Shaping a minibinder for a Terrabacter nucleoside deaminase

The target is a nucleoside deaminase from Terrabacter, or possibly one domain of it.

Target sequence: MTVKPSAGSDSDRDMLAVALDEARAGLAEGGIPIGGALFAADGTLLGRGRNRRVQEDDPSIHGETDAFRKAGRQRSYRGTTMVTTLSPCWYCSGLIRQFGISRLVIGESRTFTGGHDWLADDAGVEVVLLDDPDCVRMMTDFIAARPDLWNEDIGVD

The binder is a helical protein of 91 residues.

Starting sequence: SEEDYEGLSPEERKEAKQRRFLLGLIADVIIMDLAELPGWKKKSEEEKLALLEAKVAAMSDNRKLGKYSEAEFEEMRETFLEEARKELAKQ

Modelled complex:
Amino acid sequence: MTVKPSAGSDSDRDMLAVALDEARAGLAEGGIPIGGALFAADGTLLGRGRNRRVQEDDPSIHGETDAFRKAGRQRSYRGTTMVTTLSPCWYCSGLIRQFGISRLVIGESRTFTGGHDWLADDAGVEVVLLDDPDCVRMMTDFIAARPDLWNEDIGVD
Amino acid sequence: SEEDYEGLSPEERKEAKQRRFLLGLIADVIIMDLAELPGWKKKSEEEKLALLEAKVAAMSDNRKLGKYSEAEFEEMRETFLEEARKELAKQ
């Protein structure tokens, strides 16, 4: 039922580094530090992105959706990996399921837990939860500094 | 526990729950930081706990914890340390 943390592969950690770089760039811009990237089965980077609620005044732009749109139109998403610094929210989980993205690599799910168990259990997505200290620290510091902005993005208040 | 929130308005209850969640995250981060120290896994449980308590004592918490009386803060500090000790015992 519940996906457990694992060490992952060196490739998984390399992919997370790309998403983490996006999250850090977003933080530097005054945004919510959540990053994402989409990789082809052969490891080719297709697209990378970050939460842009603040930067583009658009709450629909999450790290996953930004990476997905930046990848451009693909004929199939089978065999691709979505990597994200934080467990995907409900609609980003829906995007992953809708397009048959095969793998999901997650930096952490301590600060927020979205739909990754549902994806693993019900959609056959291979989920790797890295529990990465840099991701946890970055998001924890952000929540402490900007709790209202975070609450707004997760639909509380 | 729900007893900790008795007598609070709905807004006060929400704020208290958010602060407790954040305290748990901060404890997780402290433990992750300590686990990165050289020789961490060879240290005794007593040494690990002493390092945890020293780290917690050195924290500036005014930015993160909000408005508490000294008594309320001390109670929250003890809850924080208890939860962090539970996490250390899992390692």
């Amino acid at each position: 039922m519940t996906v457990k943390p694992s060490a992952g592969s060196d490739s998984d950690r390399d992919m997370l580094a790309v998403a983490l770089d996006e999250a850090r760039a977003g933080l530097a811009e005054g945004g919510i530090p959540i990053g994402g990237a989409l990789f082809a089965a052969d490891g080719t980077l297709l697209g990378r992105g970050r939460n842009r609620r603040v930067q583009e005044d658009d709450p629909s732009i999450h790290g996953e959706t930004d990476a997905f749109r930046k990848a451009g139109r693909q004929r199939s998403y089978r065999g691709t990996t979505m990597v994200t610094t934080l467990s995907p929210c409900w609609y980003c989980s829906g995007l992953i399921r809708q397009f048959g993205i095969s793998r999901l690599v997650i930096g952490e799910s301590r600060t927020f837990t979205g739909g990754h168990d549902w994806l693993a259990d019900d959609a056959g997505v291979e989920v790797v939860l890295l529990d990465d200290p840099d991701c946890v620290r970055m998001m924890t510091d952000f929540i402490a500094a900007r709790p209202d902005l975070w609450n707004e993005d997760i639909g509380v208040d | 526990s729900e007893e900790d929130y008795e007598g609070l308005s709905p807004e006060e209850r929400k704020e208290a729950k958010q602060r407790r969640f954040l305290l748990g995250l901060i404890a997780d981060v402290i433990i992750m930081d300590l686990a990165e120290l050289p020789g961490w896994k060879k240290k005794s449980e007593e040494e690990k706990l002493a390092l945890l308590e020293a780290k917690v004592a050195a924290m500036s918490d005014n930015r993160k914890l909000g408005k508490y009386s000294e008594a309320e803060f001390e109670e929250m500090r003890e809850t924080f340390l208890e939860e962090a000790r539970k996490e250390l015992a899992k390692q």

The site combines a helical stretch of the target, running from P133 through R137 to A144, with nearby loop residues such as R110, T111 and D157. The binder starts with its first helix against this surface. All structures and changes in binding described here come from computation, not measurement.

Each trial adds mutations to the template, meaning the best design so far. Mutations are always in the binder.

Would I30T+N62I be a gain or a loss for binding? Neither, by prediction. Binder positions 30, in the first helix, and 62, in the second, have no lasting contact with the target before or after, which may explain the indifference. The starting design remains the template.

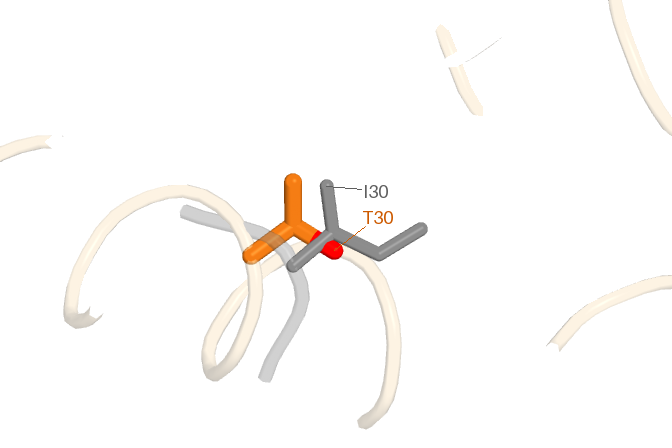
I30T, with no target residue near enough to draw; close-ups show old side chains in gray, new ones in orange and target residues in blue. These views use one predicted model apiece and draw its polar contacts as dashes; only those that persist from model to model count as bonds in the text.

If we introduce I30T+D33E, does binding go down? No, it is predicted to go up. Binder E33 keeps the salt bridge that D33 makes with target R137, and T30 now grazes the same arginine. Binder M32 also gains contact with target D131. Glutamate's extra carbon may let the charges meet more comfortably, though D33E is not tested alone. Both mutations enter the template.

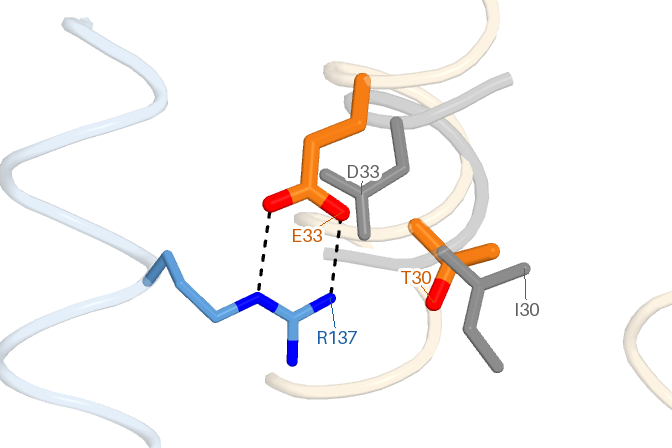
D33E and I30T with target R137.

Is Q18R+D28E something we would regret ordering? No, it improves predicted binding. In the first helix, E28 preserves the salt bridge from D28 to target R110. Binder Q18 brushes target N151 and V156, whereas R18 brushes N151 and D157. Longer reach at 28 or a positive charge near the target's acidic tail could help, but the contacts change too little to say. This pair is carried forward.

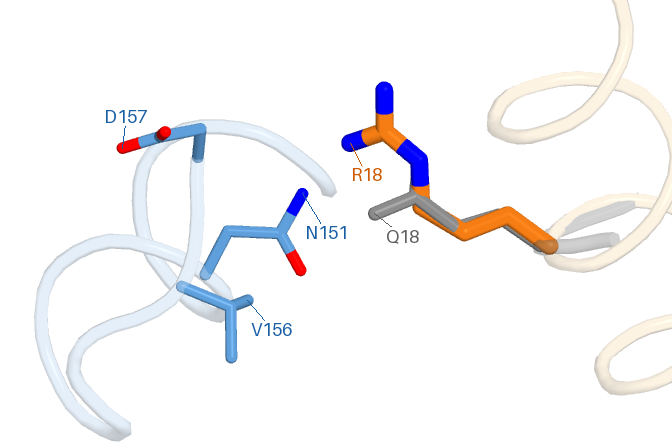
Q18R with target N151, V156 and D157.

Would R18K+L22Q+V56K+A58E be a gain or a loss? A large predicted loss. Binder K18 gains a hydrogen bond to the backbone of target D157. Q22 keeps the leucine's contact with target A144 and adds a hydrogen bond to the T140 backbone. Positions 56 and 58, in the second helix, stay clear of the target. The contacts do not explain the loss, although placing a polar amide against a nonpolar alanine may carry a cost. The template stands.

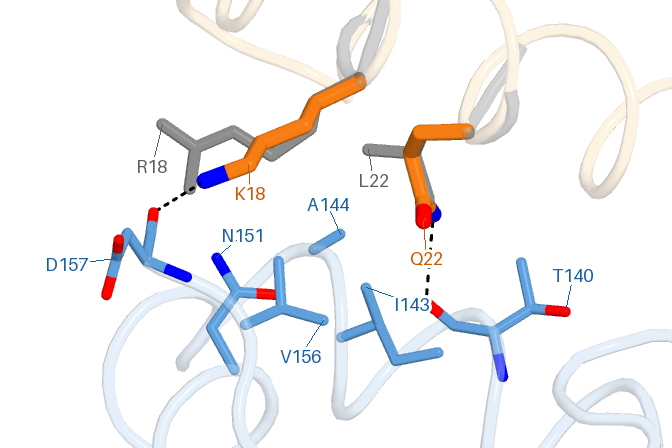
L22Q and R18K with target residues including T140, A144 and D157.

If we introduce M32E+R63Y, does binding go down? Yes, the prediction drops sharply. In the template, M32 nestles among target R110, D131, P133 and V136. E32 trades that fit for a salt bridge to R110, while the binder shifts and E87, in its third helix, loses its own bridge to R110. Y63 only skims target A144 and A145, where R63 makes no lasting contact. A charge is plausibly a poor substitute for methionine's nonpolar surface, and the pair is dropped.

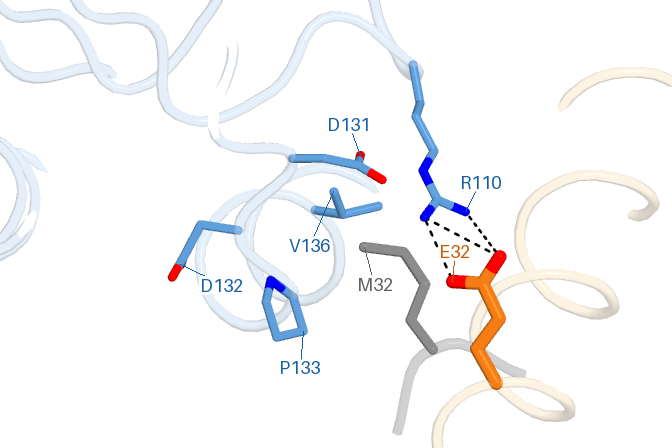
M32E with target R110, D131, D132, P133 and V136.

Is I26K+M32F something we would regret ordering? Probably; predicted binding gets much worse, and the binder cannot be placed reliably. In the template, I26 lightly touches target T140 and M32 fits beside P133 and V136. A rigid ring may not fit where a flexible methionine does, or the new lysine may be at fault. Neither is kept.

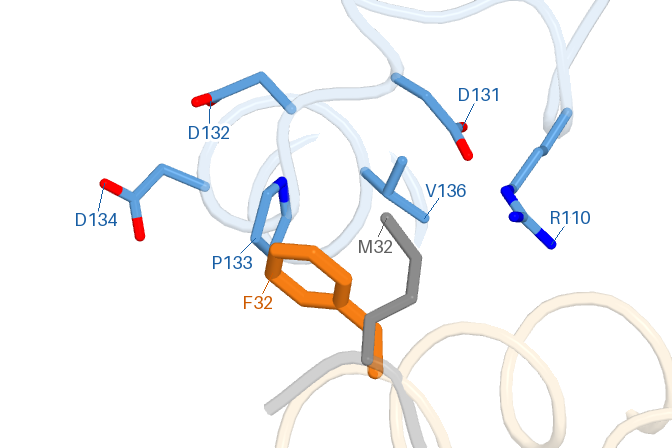
M32F, laid onto the template's pose, with target residues including R110, P133 and V136.

Would L25F+V29A+E33L+E87L be a gain or a loss? A heavy predicted loss, with no trustworthy arrangement of the complex. Template L25 rests against target R110, T111 and T140, and V29 against V136 and R137. The variant enlarges the first side chain, shrinks the second, and removes the acids that pair with R137 and R110. Any of these could matter, and the template is unchanged.

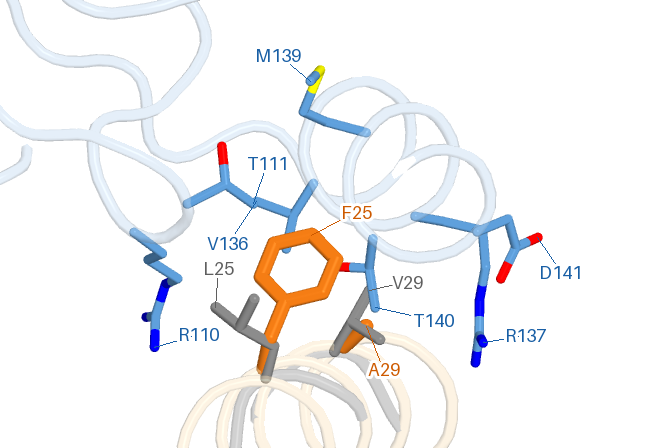
L25F and V29A, laid onto the template's pose, with target residues including R110, T111, V136, R137 and T140.

If we introduce V29E+E33M+E36R+E87R, does binding go down? Yes, it is predicted to fall steeply, and the binder's position becomes uncertain. A charge replaces the valine lying against target V136, and R137 loses its partner E33. Arginines replace E36, which grazes target P133, and E87, which pairs with R110. Positive charges probably suit this arginine-bearing site poorly, and the set is discarded.

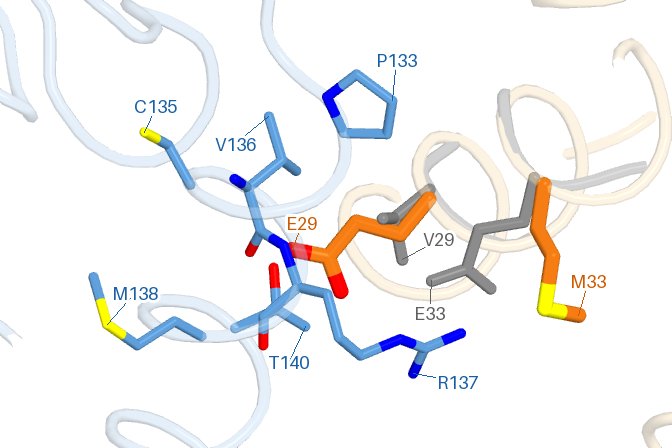
V29E and E33M, laid onto the template's pose, with target residues including P133, V136 and R137.

Is E15K+N62I+R63Y+F73Q something we would regret ordering? No, predicted binding improves. None of these positions holds a lasting target contact beforehand, and K15 and Q73 still do not. The second helix, however, now joins the interface. Binder I62 lies against target D141, while Y63 hydrogen bonds to R137 and D141 and leans on A144, using both its hydroxyl and its ring. Binder M59 also meets R137, although K55 brings a like charge close to it.

The broader interface is a likely reason for the gain. Yet N62I and R63Y each appeared earlier without a benefit, so their value may depend on each other or on the surrounding sequence. All four join the template, in which R18 now hydrogen bonds to the target's D157 backbone and T30 to R137.

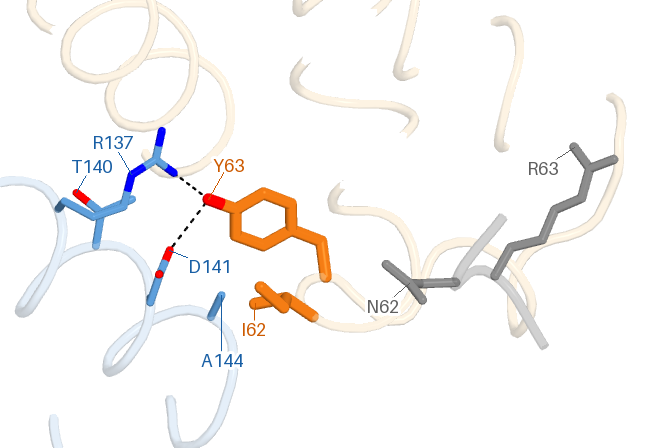
R63Y and N62I, with the old binder laid onto the new pose, beside target R137, T140, D141 and A144.

Would R18S+F21Y+E33Y+M59D be a gain or a loss? A large loss, as modelled. The short S18 loses the bond to target D157, and Y21 swaps the phenylalanine's contact with T111 for a hydrogen bond to the R110 backbone. Y33 abandons the R137 salt bridge for P133 and D134, while D59 replaces methionine's packing against R137 with a backbone hydrogen bond. The new polar contacts apparently fail to repay what is lost, so the template stays.

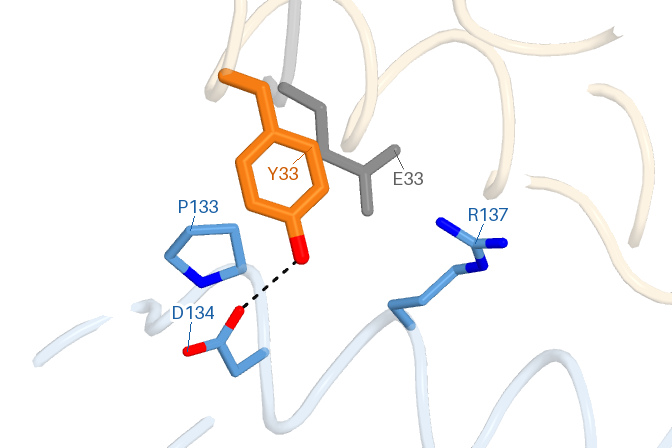
E33Y with target P133, D134 and R137.

If we introduce M32I+E87S, does binding go down? Yes, the computed drop is large. Binder I32 retains contact with target P133 but loses R110, D131 and V136, and S87 gives up the R110 salt bridge. Isoleucine is nonpolar too, but its shorter, branched shape seems unable to match methionine's reach. Since both mutations loosen the hold on R110, the blame cannot be divided. Neither is carried forward.

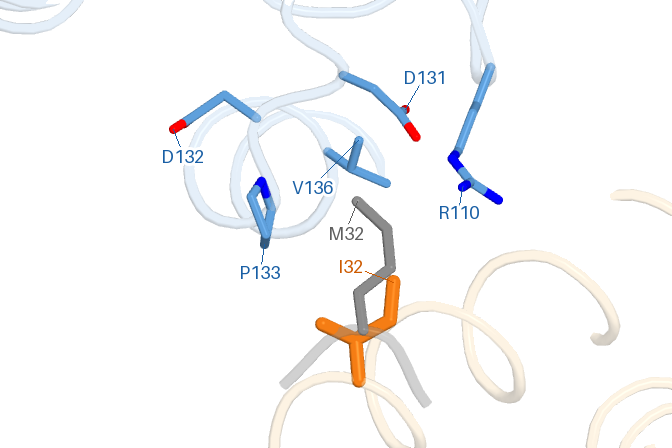
M32I with target R110, D131, D132, P133 and V136.

Is F21A+M32F+E33T+E87V something we would regret ordering? Probably; predicted binding is far worse, and no dependable complex emerges. The variant removes the ring that meets target T111, again puts phenylalanine in methionine's niche, and eliminates the acids at 33 and 87 that pair with R137 and R110. With so much disturbed, no single cause stands out. The template is retained.

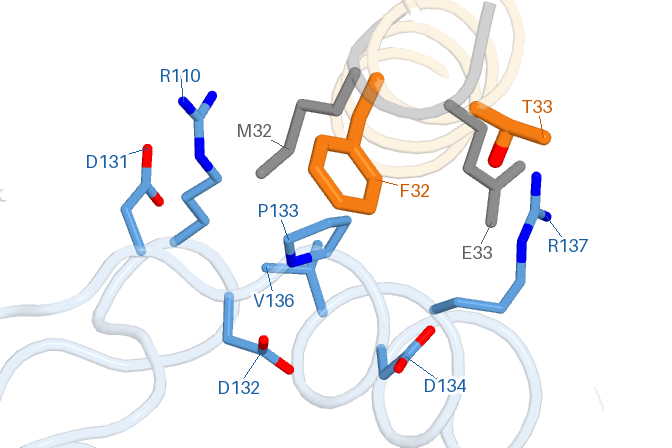
M32F and E33T, laid onto the template's pose, with target residues including R110, P133, V136 and R137.

Would F21Y+E33K+I62V+Y63S be a gain or a loss? A major predicted loss. The binder shifts, with Y21 leaving target T111 to graze R110, and K33 pairing with D134 in place of R137. The smaller V62 and S63 lose the contacts that I62 and Y63 make around target R137, D141 and A144. A salt bridge elsewhere seems not to compensate, and the variant is set aside.

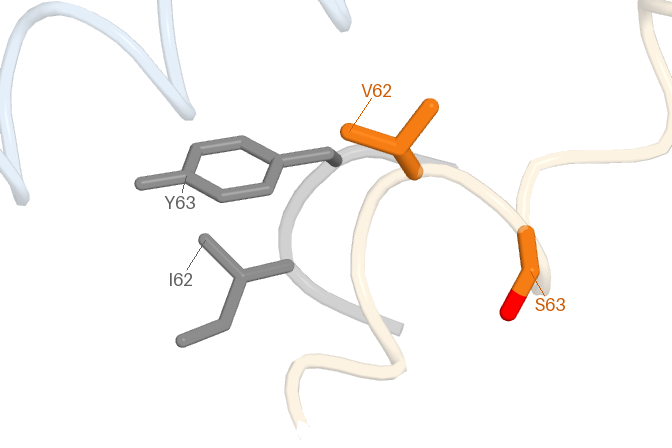
Y63S and I62V, with the old binder laid onto the new pose and no target residue near enough to draw.

If we introduce I26Q+E33Y, does binding go down? Yes, it is expected to fall a long way. Binder Q26 sits more firmly against target T140 than isoleucine does and hydrogen bonds to D141. Y33 lies against P133 and R137 and hydrogen bonds to P133 and D134. But the R137 salt bridge is gone, and the shifted binder loses its contacts from R18 to D157, F21 to T111 and M32 to R110. Local gains may come at the expense of the overall fit. The template holds.

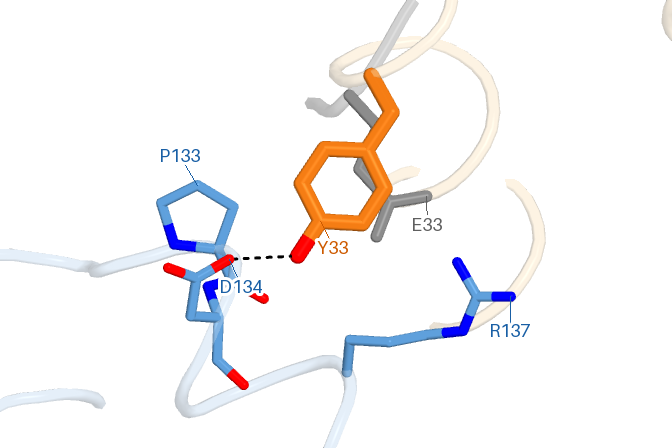
E33Y with target P133, D134 and R137.

Is V29A+E33A something we would regret ordering? Probably; modelled binding is much weaker, and where the binder sits is unclear. In the template, V29 covers target V136 and R137, while E33 pairs with that arginine's charge. Alanines offer less nonpolar surface and no charge, which suggests that at least one of these roles matters greatly. The pair is rejected.

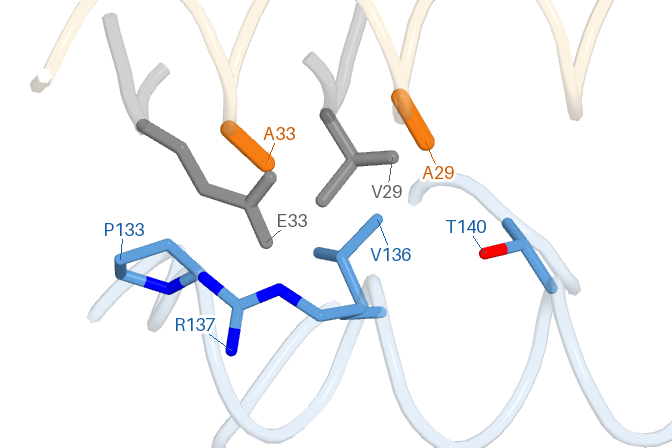
V29A and E33A with target P133, V136, R137 and T140.

Would R18D+L25M be a gain or a loss? A large predicted loss. Binder D18 loses the hydrogen bond to target D157 and may be repelled by its charge. M25 keeps leucine's contact with T111 but exchanges R110 and T140 for I143, and binder F21 loses T111. Either mutation could be responsible, and the template is unchanged.

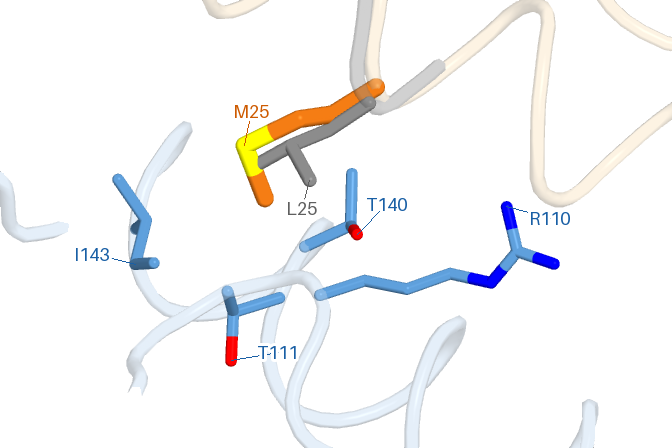
L25M with target R110, T111, T140 and I143.

The best design overall is the template carrying E15K+Q18R+D28E+I30T+D33E+N62I+R63Y+F73Q. It is predicted to bind far better than the start, and its interface is modelled with confidence.

Final sequence: SEEDYEGLSPEERKKAKRRRFLLGLIAEVTIMELAELPGWKKKSEEEKLALLEAKVAAMSDIYKLGKYSEAEQEEMRETFLEEARKELAKQ

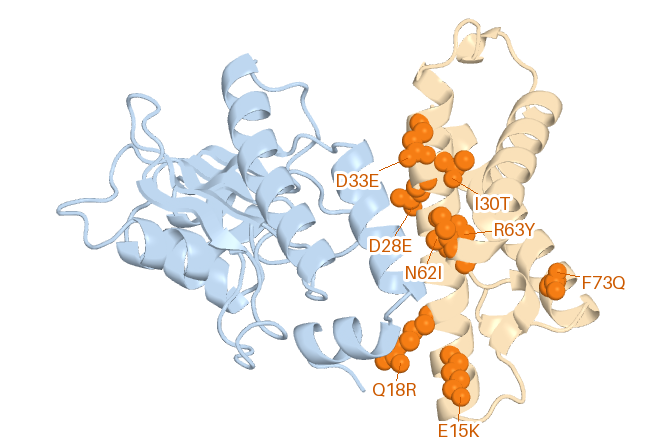
The final complex, with the target in pale blue, the binder in pale orange and side chains that differ from the start as orange spheres.

For this target, the predictions favor a nonpolar face on the binder's first helix, flanked by acids. F21, L22, L25 and V29 cover target T111, A144, T140 and V136, and a long, flexible M32 reaches between R110 and P133. Glutamates at 28 and 87 pair with target R110, and one at 33 pairs with R137, supported by a hydrogen bond from T30. R18 reaches the target's tail. From the second helix, nonpolar M59 and I62 and the ring and hydroxyl of Y63 extend the interface across R137, D141 and A144.

The predictions argue against removing the acids at 33 and 87, replacing M32 with a charged, branched or aromatic residue, or trading snug nonpolar contacts for extra hydrogen bonds. Because mutations always come in groups here, these preferences are inferred from patterns, and the strongest are those that recur, at binder positions 32, 33 and 87.